Scientist: The target is archaeal uL23, a protein of the large ribosomal subunit, and the binder is a 76-residue helical miniprotein.

Target sequence: MKDYDVLINPLTTEKSVRLMESQNKLVFVVSPKSTKLEVKKAVETMFNVKVEKVNTQIQKGRKVALITLGADFSAMDIATKLGIL

Starting binder: PLSPATRRKIRKQIRVKIRYAEQAMRLARRLERRLARGGVSGRTRRRLERKLRRALRAYEENIREAERLVERLERN

Computed backbone of the complex, before any changes:
């Protein structure tokens, strides 16, 4: 599955912003068929970062990935570049 | 003069900026569709409009940065 097919769009809710600030996590809507490994690789390749962990959950019928970045990378900086902040 | 290694790094940076721009535009399109559907309070509408402006500015900034890097490759 290609990277642009895995990551659909970032979430911009206040909860997502708090996760960026407090836990260094990005939150994306992802393809329902994607695996955690595919999400990790897509984020690392697409944004040139290291991903420490991916958790997924269903929110309102959508698969959502919570993506923890490595300590040397800032979710807040990436969020600014994405227009979330 | 740019070394081959430096040129490869710049091309990677260009690709990364384009990827950020693409995601910013995906966000902008989603916000536009939400606004077009309507049915939200005035407070929510204004919040969505601010998010849309942020996403469009991020798109533009990423594109401008990518263009600057392309120019750097072309001058060499």
């Amino acid at each position: 599955m290609k990277d642009y097919d895995v990551l659909i769009n970032p979430l911009t809710t206040e909860k997502s912003v708090r996760l960026m600030e407090s836990q260094n996590k990005l939150v994306f809507v992802v393809s329902p068929k994607s695996t955690k490994l595919e999400v990790k690789k897509a984020v690392e390749t697409m944004f040139n970062v290291k991903v420490e962990k991916v958790n997924t959950q269903i929110q309102k019928g959508r698969k959502v990935a919570l993506i923890t970045l490595g300590a040397d990378f800032s979710a807040m900086d990436i969020a600014t570049k994405l227009g979330i902040l | 003069p740019l070394s081959p290694a430096t040129r490869r790094k710049i091309r990677k940076q260009i690709r990364v900026k384009i990827r950020y721009a693409e995601q910013a535009m995906r966000l902008a399109r989603r916000l536009e569709r939400r606004l077009a559907r309507g049915g939200v309070s005035g407070r929510t509408r204004r919040r969505l409009e601010r998010k849309l402006r942020r996403a469009l500015r991020a798109y533009e900034e990423n594109i401008r940065e990518a263009e600057r890097l392309v120019e750097r490759l072309e001058r060499n």

Where is the site?

Colleague: It spans target helix residues such as M46, F47, K81 and L82, strand residues N9 and F28, and loop residues T12 and N48. Every structure and effect here is a prediction, untested by experiment. Each candidate is compared with the parent, the best design so far.

Scientist: What about R to Y at position 26, in the binder's first helix? The arginine hydrogen-bonds to the target backbone at Y4, L7 and I8.

Colleague: Computed binding is essentially unchanged, so the parent stays. Tyrosine rests against target N9, and binder Y20 gains a hydrogen bond to the target's F47 backbone, perhaps offsetting the lost bonds.

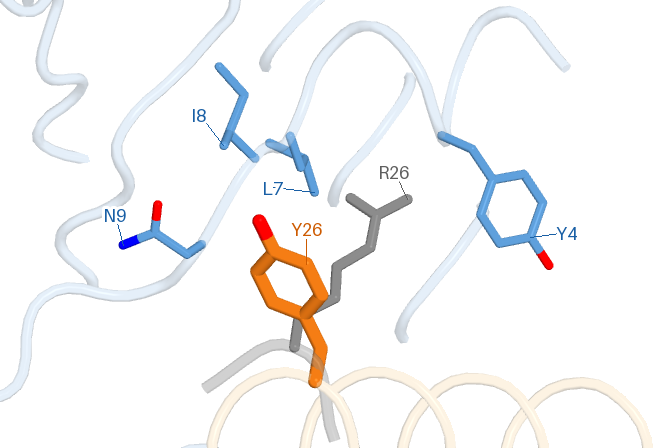
R to Y at position 26, with the old side chain gray, the new one orange, and target Y4, L7, I8 and N9 blue. Throughout, dashed lines are the polar contacts of just the one model drawn; the text follows the consensus of the predictions, so the two can differ.

Scientist: And R to V at position 30 with A to L at position 55? The arginine touches target N9, near the like-charged target R62; the second-helix alanine grazes target G83.

Colleague: Computed binding goes down sharply. The binder has no reliable placement, and this pair alone cannot show which substitution is responsible.

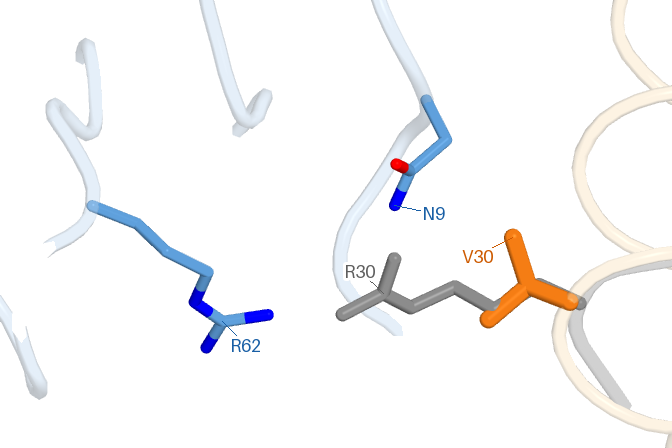
R to V at position 30, overlaid on the parent's pose near target N9 and R62.

Scientist: Back at the backbone-bonding arginine, what does R to P at position 26 do?

Colleague: It is computed to be strongly unfavorable, leaving the pose uncertain. Proline cannot donate hydrogen bonds and probably distorts the helix.

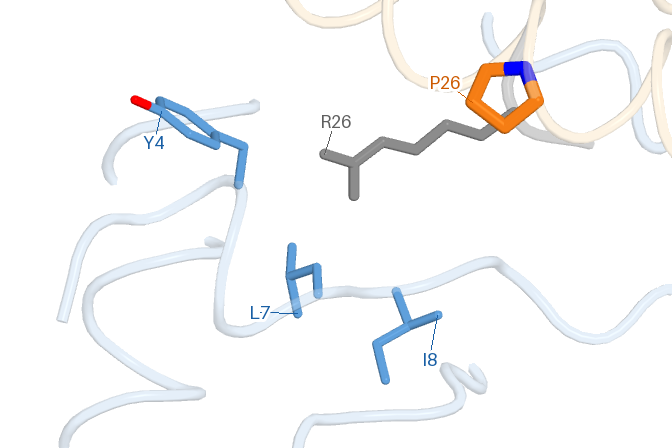
R to P at position 26, beside target Y4, L7 and I8.

Scientist: Take K to L at position 12 with Q to E at position 23, both in the first helix. The lysine hydrogen-bonds to target N48; the glutamine lies against target F28, F47 and L82.

Colleague: Computed binding goes far down, with no dependable pose. Burying a charge among hydrophobic groups could be costly, but so could losing the lysine's bond.

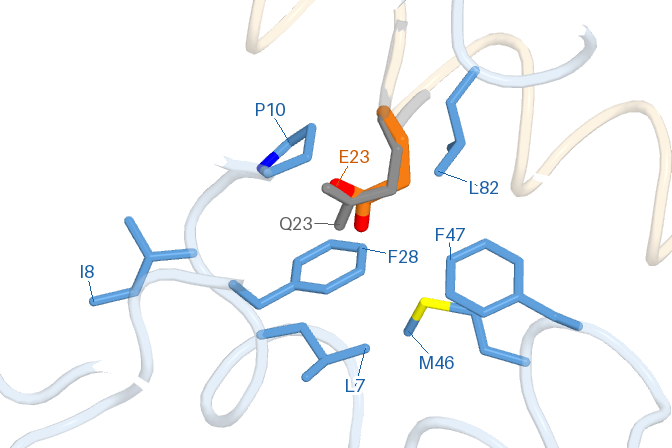
Q to E at position 23, overlaid on the parent's pose near target F28, F47 and L82.

Scientist: What about R to F at position 30, replacing the arginine against target N9?

Colleague: That is computed to be unfavorable, and the placement becomes unclear. Despite the nearby positive charge, arginine may suit the polar N9 better than a hydrophobic ring does.

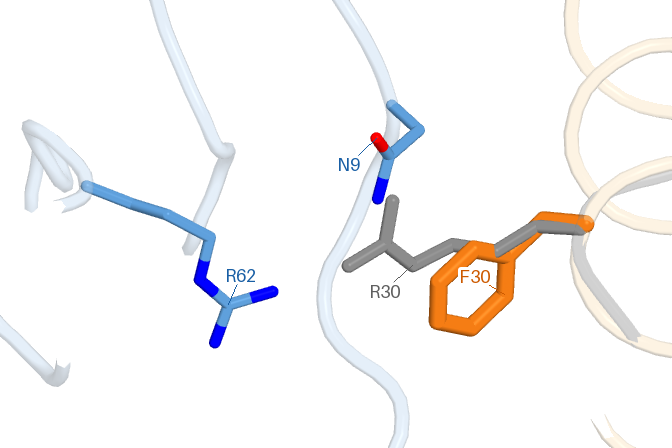
R to F at position 30, overlaid on the parent's pose near target N9 and R62.

Scientist: Suppose the glutamine against target F28, F47 and L82 changes alone, Q to D at position 23?

Colleague: Computed binding goes down steeply, and no clear pose emerges. A short, charged side chain probably fills this oily pocket poorly and is costly to strip of water.

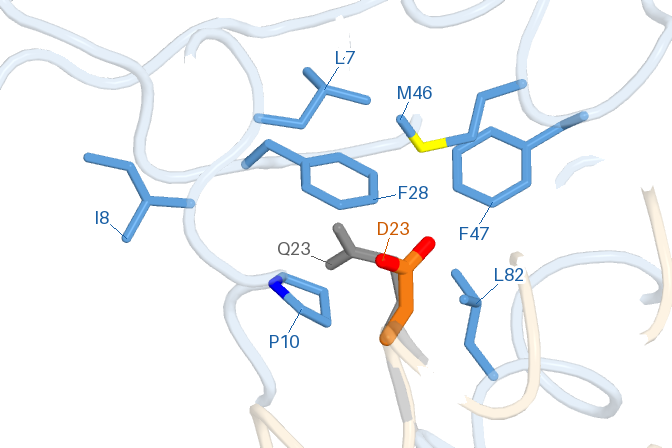
Q to D at position 23, overlaid on the parent's pose near target F28, F47 and L82.

Scientist: And Q to N at position 23 with R to I at position 19? That first-helix arginine touches target M46 and bonds to the target's T45 backbone.

Colleague: The pair is computed to be very unfavorable, with the pose unresolved. Asparagine may underfill the pocket, and isoleucine's side chain cannot hydrogen-bond; either could matter.

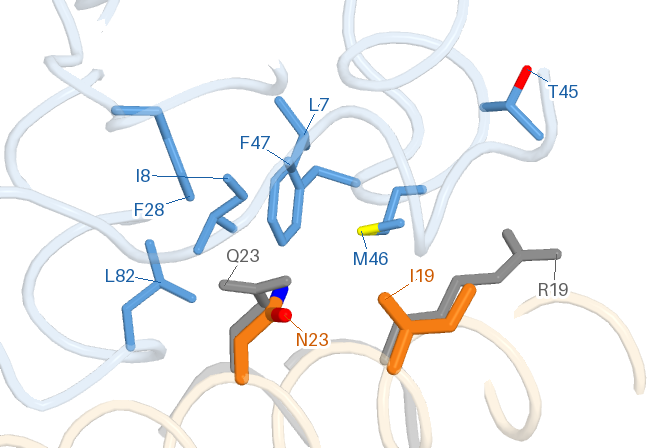
Q to N at position 23 and R to I at position 19, overlaid on the parent's pose near target T45, M46 and F47.

Scientist: How does A to L at position 55 fare alone, where alanine just brushes target G83?

Colleague: Computed binding goes down a long way, without a trustworthy pose. Leucine may crowd the target loop, and it could by itself account for the earlier pair's result.

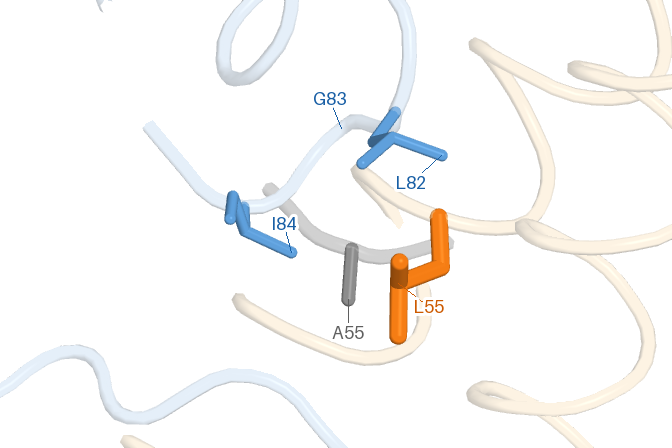
A to L at position 55, beside target L82, G83 and I84.

Scientist: Consider Y to V at position 20 with R to F at position 26. The first-helix tyrosine nestles against target F47, I78, K81 and L82, and the arginine bonds to target backbone.

Colleague: Together they are computed to be highly unfavorable, and the placement is doubtful. Since position 26 tolerates an aromatic tyrosine, I suspect the valine, though it is not isolated.

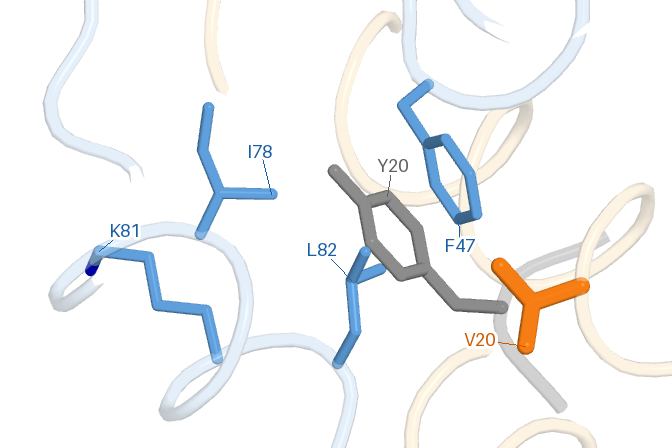
Y to V at position 20, beside target F47, I78, K81 and L82.

Scientist: In the second helix, asparagine hydrogen-bonds to the target's K81 backbone. What about N to Q at position 62?

Colleague: Computed binding goes down markedly, with no settled pose. Glutamine carries the same amide, so bond geometry may matter, but the contacts do not explain it.

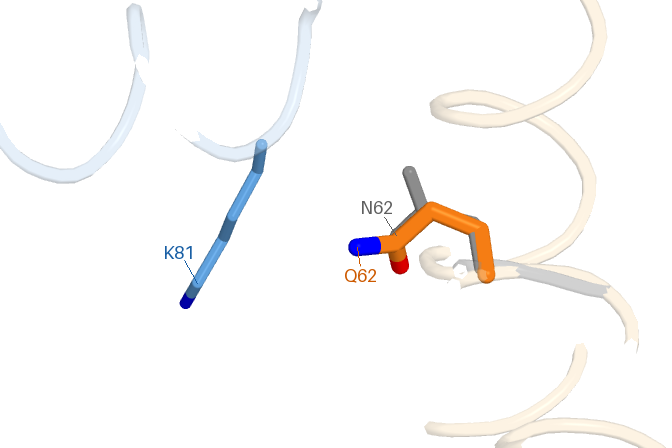
N to Q at position 62, overlaid on the parent's pose near target K81.

Scientist: And Y to L at position 20, replacing the ring between target F47 and K81?

Colleague: It is computed to be strongly unfavorable, and the binder cannot be placed reliably. Hydrophobicity alone seems insufficient; tyrosine's broad ring or its hydroxyl probably matters.

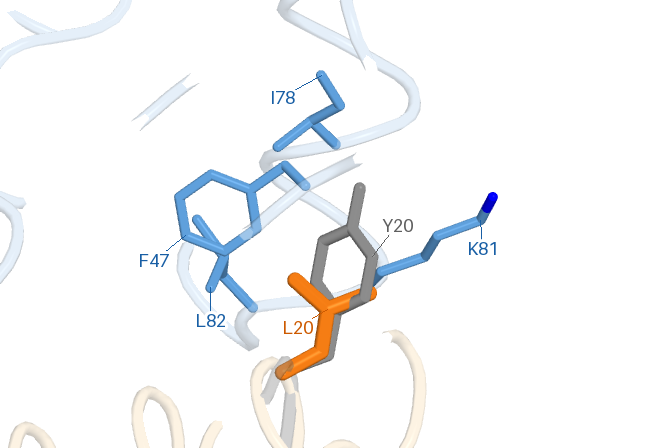
Y to L at position 20, overlaid on the parent's pose near target F47, I78, K81 and L82.

Scientist: A first-helix glutamate only skims target Y4. What does E to K at position 22 do?

Colleague: Computed binding goes far down, and the pose is uncertain. So faint a contact offers no explanation, though adding positive charge to an arginine-rich helix might destabilize it.

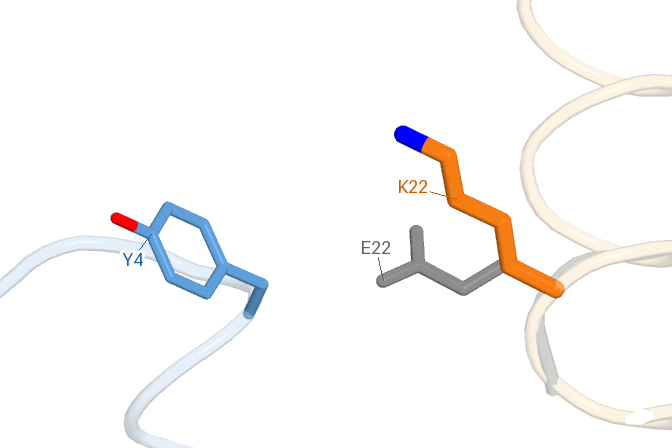
E to K at position 22, overlaid on the parent's pose near target Y4.

Scientist: What about R to E at position 26, facing the backbone of target Y4, L7 and I8?

Colleague: This is computed to be very unfavorable, with no convincing placement. Backbone carbonyls likely repel a carboxylate, whereas arginine and tyrosine carry no negative charge.

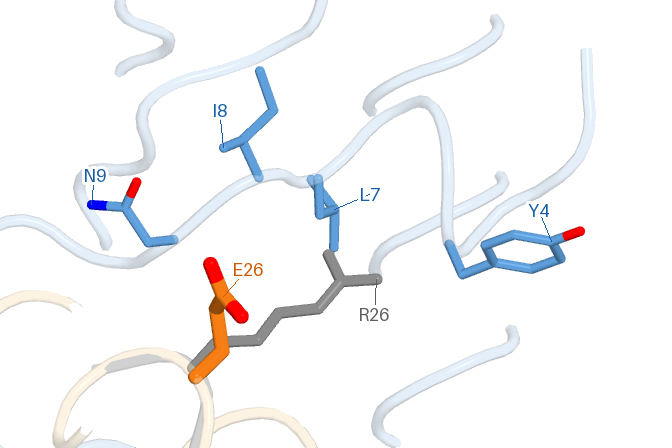
R to E at position 26, overlaid on the parent's pose near target Y4, L7, I8 and N9.

Scientist: And Q to F at position 23, where glutamine meets target F28, F47 and L82?

Colleague: Computed binding goes up greatly, and this candidate becomes the parent. Phenylalanine meets those same residues, probably filling the hydrophobic pocket without burying polar atoms. Binder Y20 gains a bond to the target's F47 backbone, while binder R26 loses its bond to target I8.

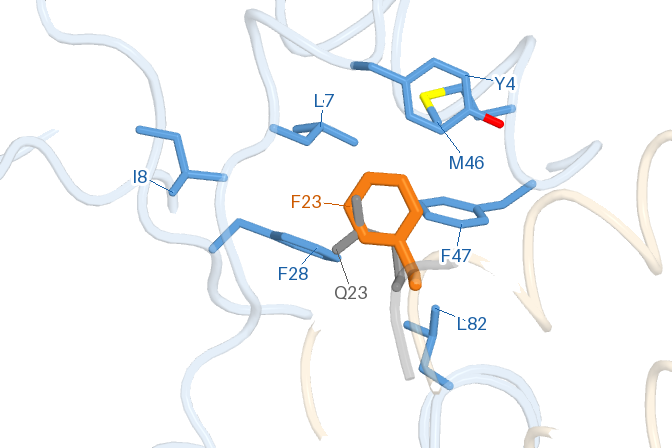
Q to F at position 23, beside target F28, F47 and L82.

Scientist: Now take V to N at position 16 with A to L at position 24, both in the first helix. The valine touches target N48; the alanine lies at the fringe of target L82.

Colleague: The combination is computed to be highly unfavorable, leaving no clear pose. Leucine may crowd the interface, or asparagine may weaken the helix.

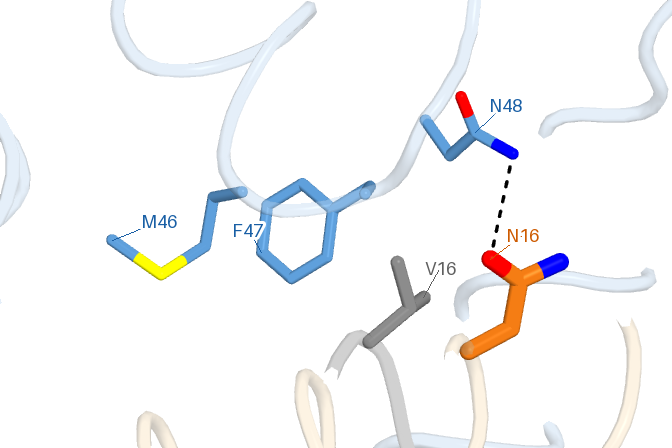
V to N at position 16, beside target M46, F47 and N48.

Scientist: What about K to L at position 51 with N to R at position 62? These second-helix residues hydrogen-bond to target T12 and the target's K81 backbone, respectively.

Colleague: Computed binding goes down sharply, and the placement is unreliable. Leucine cannot keep the bond to T12, a plausible but unisolated cause.

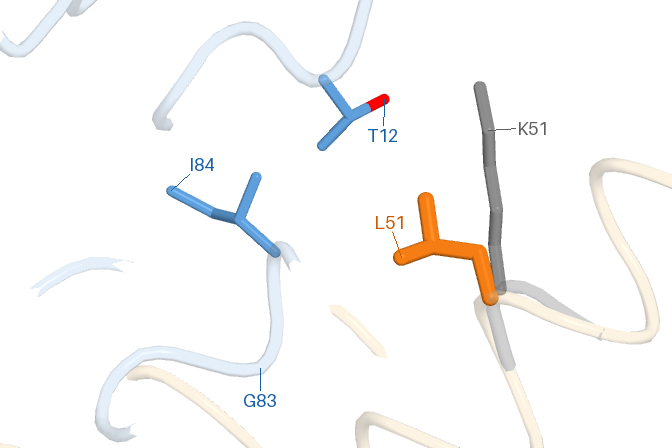
K to L at position 51, overlaid on the parent's pose near target T12, G83 and I84.

Scientist: And V to T at position 16, at the valine beside target N48?

Colleague: It is computed to be favorable and is carried forward alongside binder F23. Threonine still touches N48, perhaps keeping valine's branched shape while offering that polar neighbor a hydroxyl, though no new hydrogen bond appears.

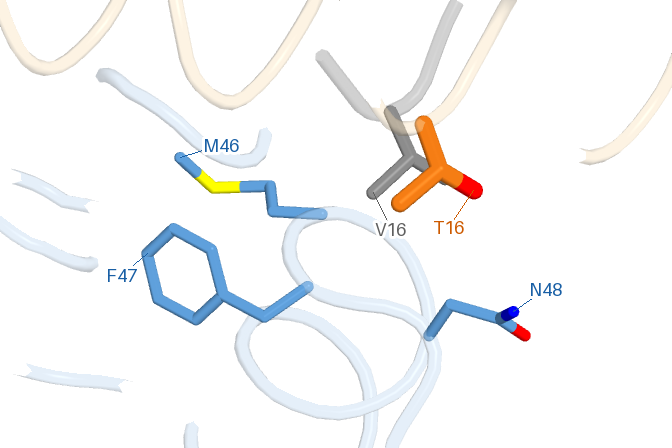
V to T at position 16, beside target M46, F47 and N48.

Scientist: Consider R to N at position 19 with N to R at position 62. The old arginine touches target M46 and bonds to the target's T45 backbone; the old asparagine bonds to its K81 backbone.

Colleague: Computed binding goes up, and both substitutions join the parent. Binder N19 touches target M46 and bonds to its backbone, while binder R62 keeps the bond to target K81 and also lies against it. Binder T16 and Y20 gain contact with target F47 and I78, respectively, and binder F23 trades target P10 and L82 for Y4. Binder K17 no longer sits near the like-charged target K81. The helices may seat better, but neither substitution earns the credit alone.

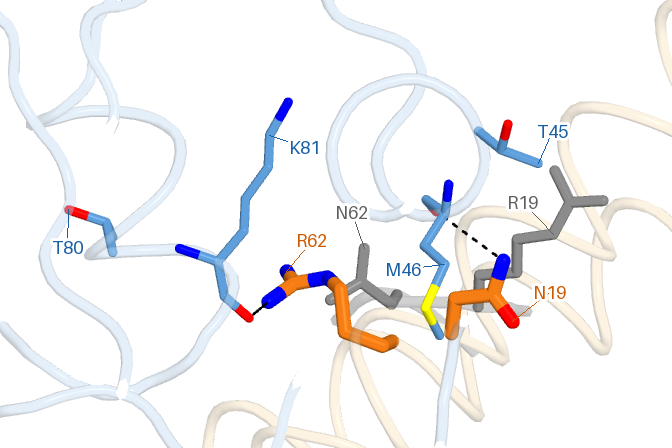
R to N at position 19 and N to R at position 62, beside target T45, M46, T80 and K81.

Scientist: What about T to N at position 16 with N to W at position 19? The threonine touches target F47, and the asparagine bonds to the target's M46 backbone.

Colleague: That is computed to be strongly unfavorable, with the pose in doubt. Tryptophan may be too bulky, though both candidates with asparagine at position 16 fare badly.

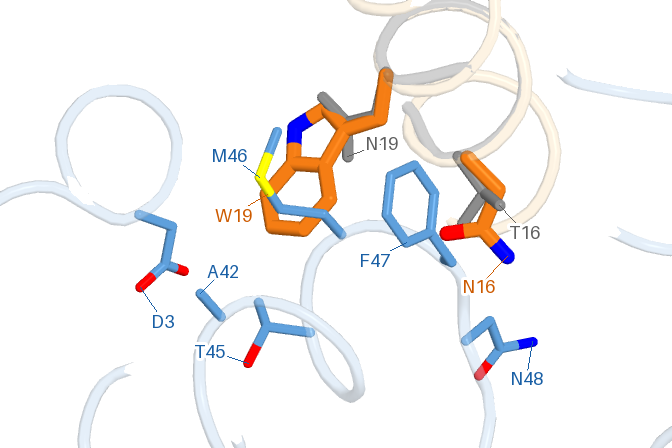
T to N at position 16 and N to W at position 19, overlaid on the parent's pose near target M46, F47 and N48.

Scientist: Which design is best overall?

Colleague: The one carrying T16, N19, F23 and R62. Its computed binding is far above the start's, and its interface is predicted with confidence.

Final binder: PLSPATRRKIRKQIRTKINYAEFAMRLARRLERRLARGGVSGRTRRRLERKLRRALRAYEERIREAERLVERLERN

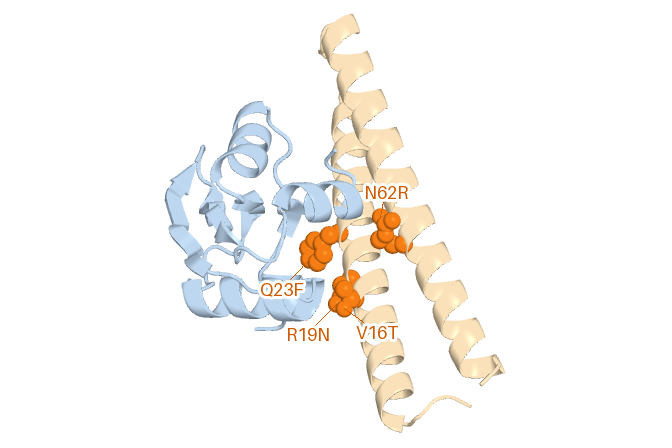
The final complex, with the target pale blue, the binder pale orange, and side chains that differ from the start as orange spheres.

Scientist: So what does this target want from a binder?

Colleague: The predictions favor an aromatic core, with binder F23 among target Y4, L7, F28, M46 and F47, and binder Y20 against target F47, I78, K81 and L82. Around it, they favor hydrogen-bond donors that reach the target backbone from binder N19, R26, K51 and R62, although tyrosine also serves at 26. Small, branched threonine suits binder position 16, and arginine at 30 bonds to target N9. Binder L27 covers target T12 and I84, and binder R54 touches target L85, but neither is varied.

In the binder, the predictions argue against short polar or acidic residues at 23, smaller aliphatic ones at 20, and proline or glutamate at 26. They also disfavor lysine at 22, phenylalanine at 30, leucine at 55 and glutamine at 62.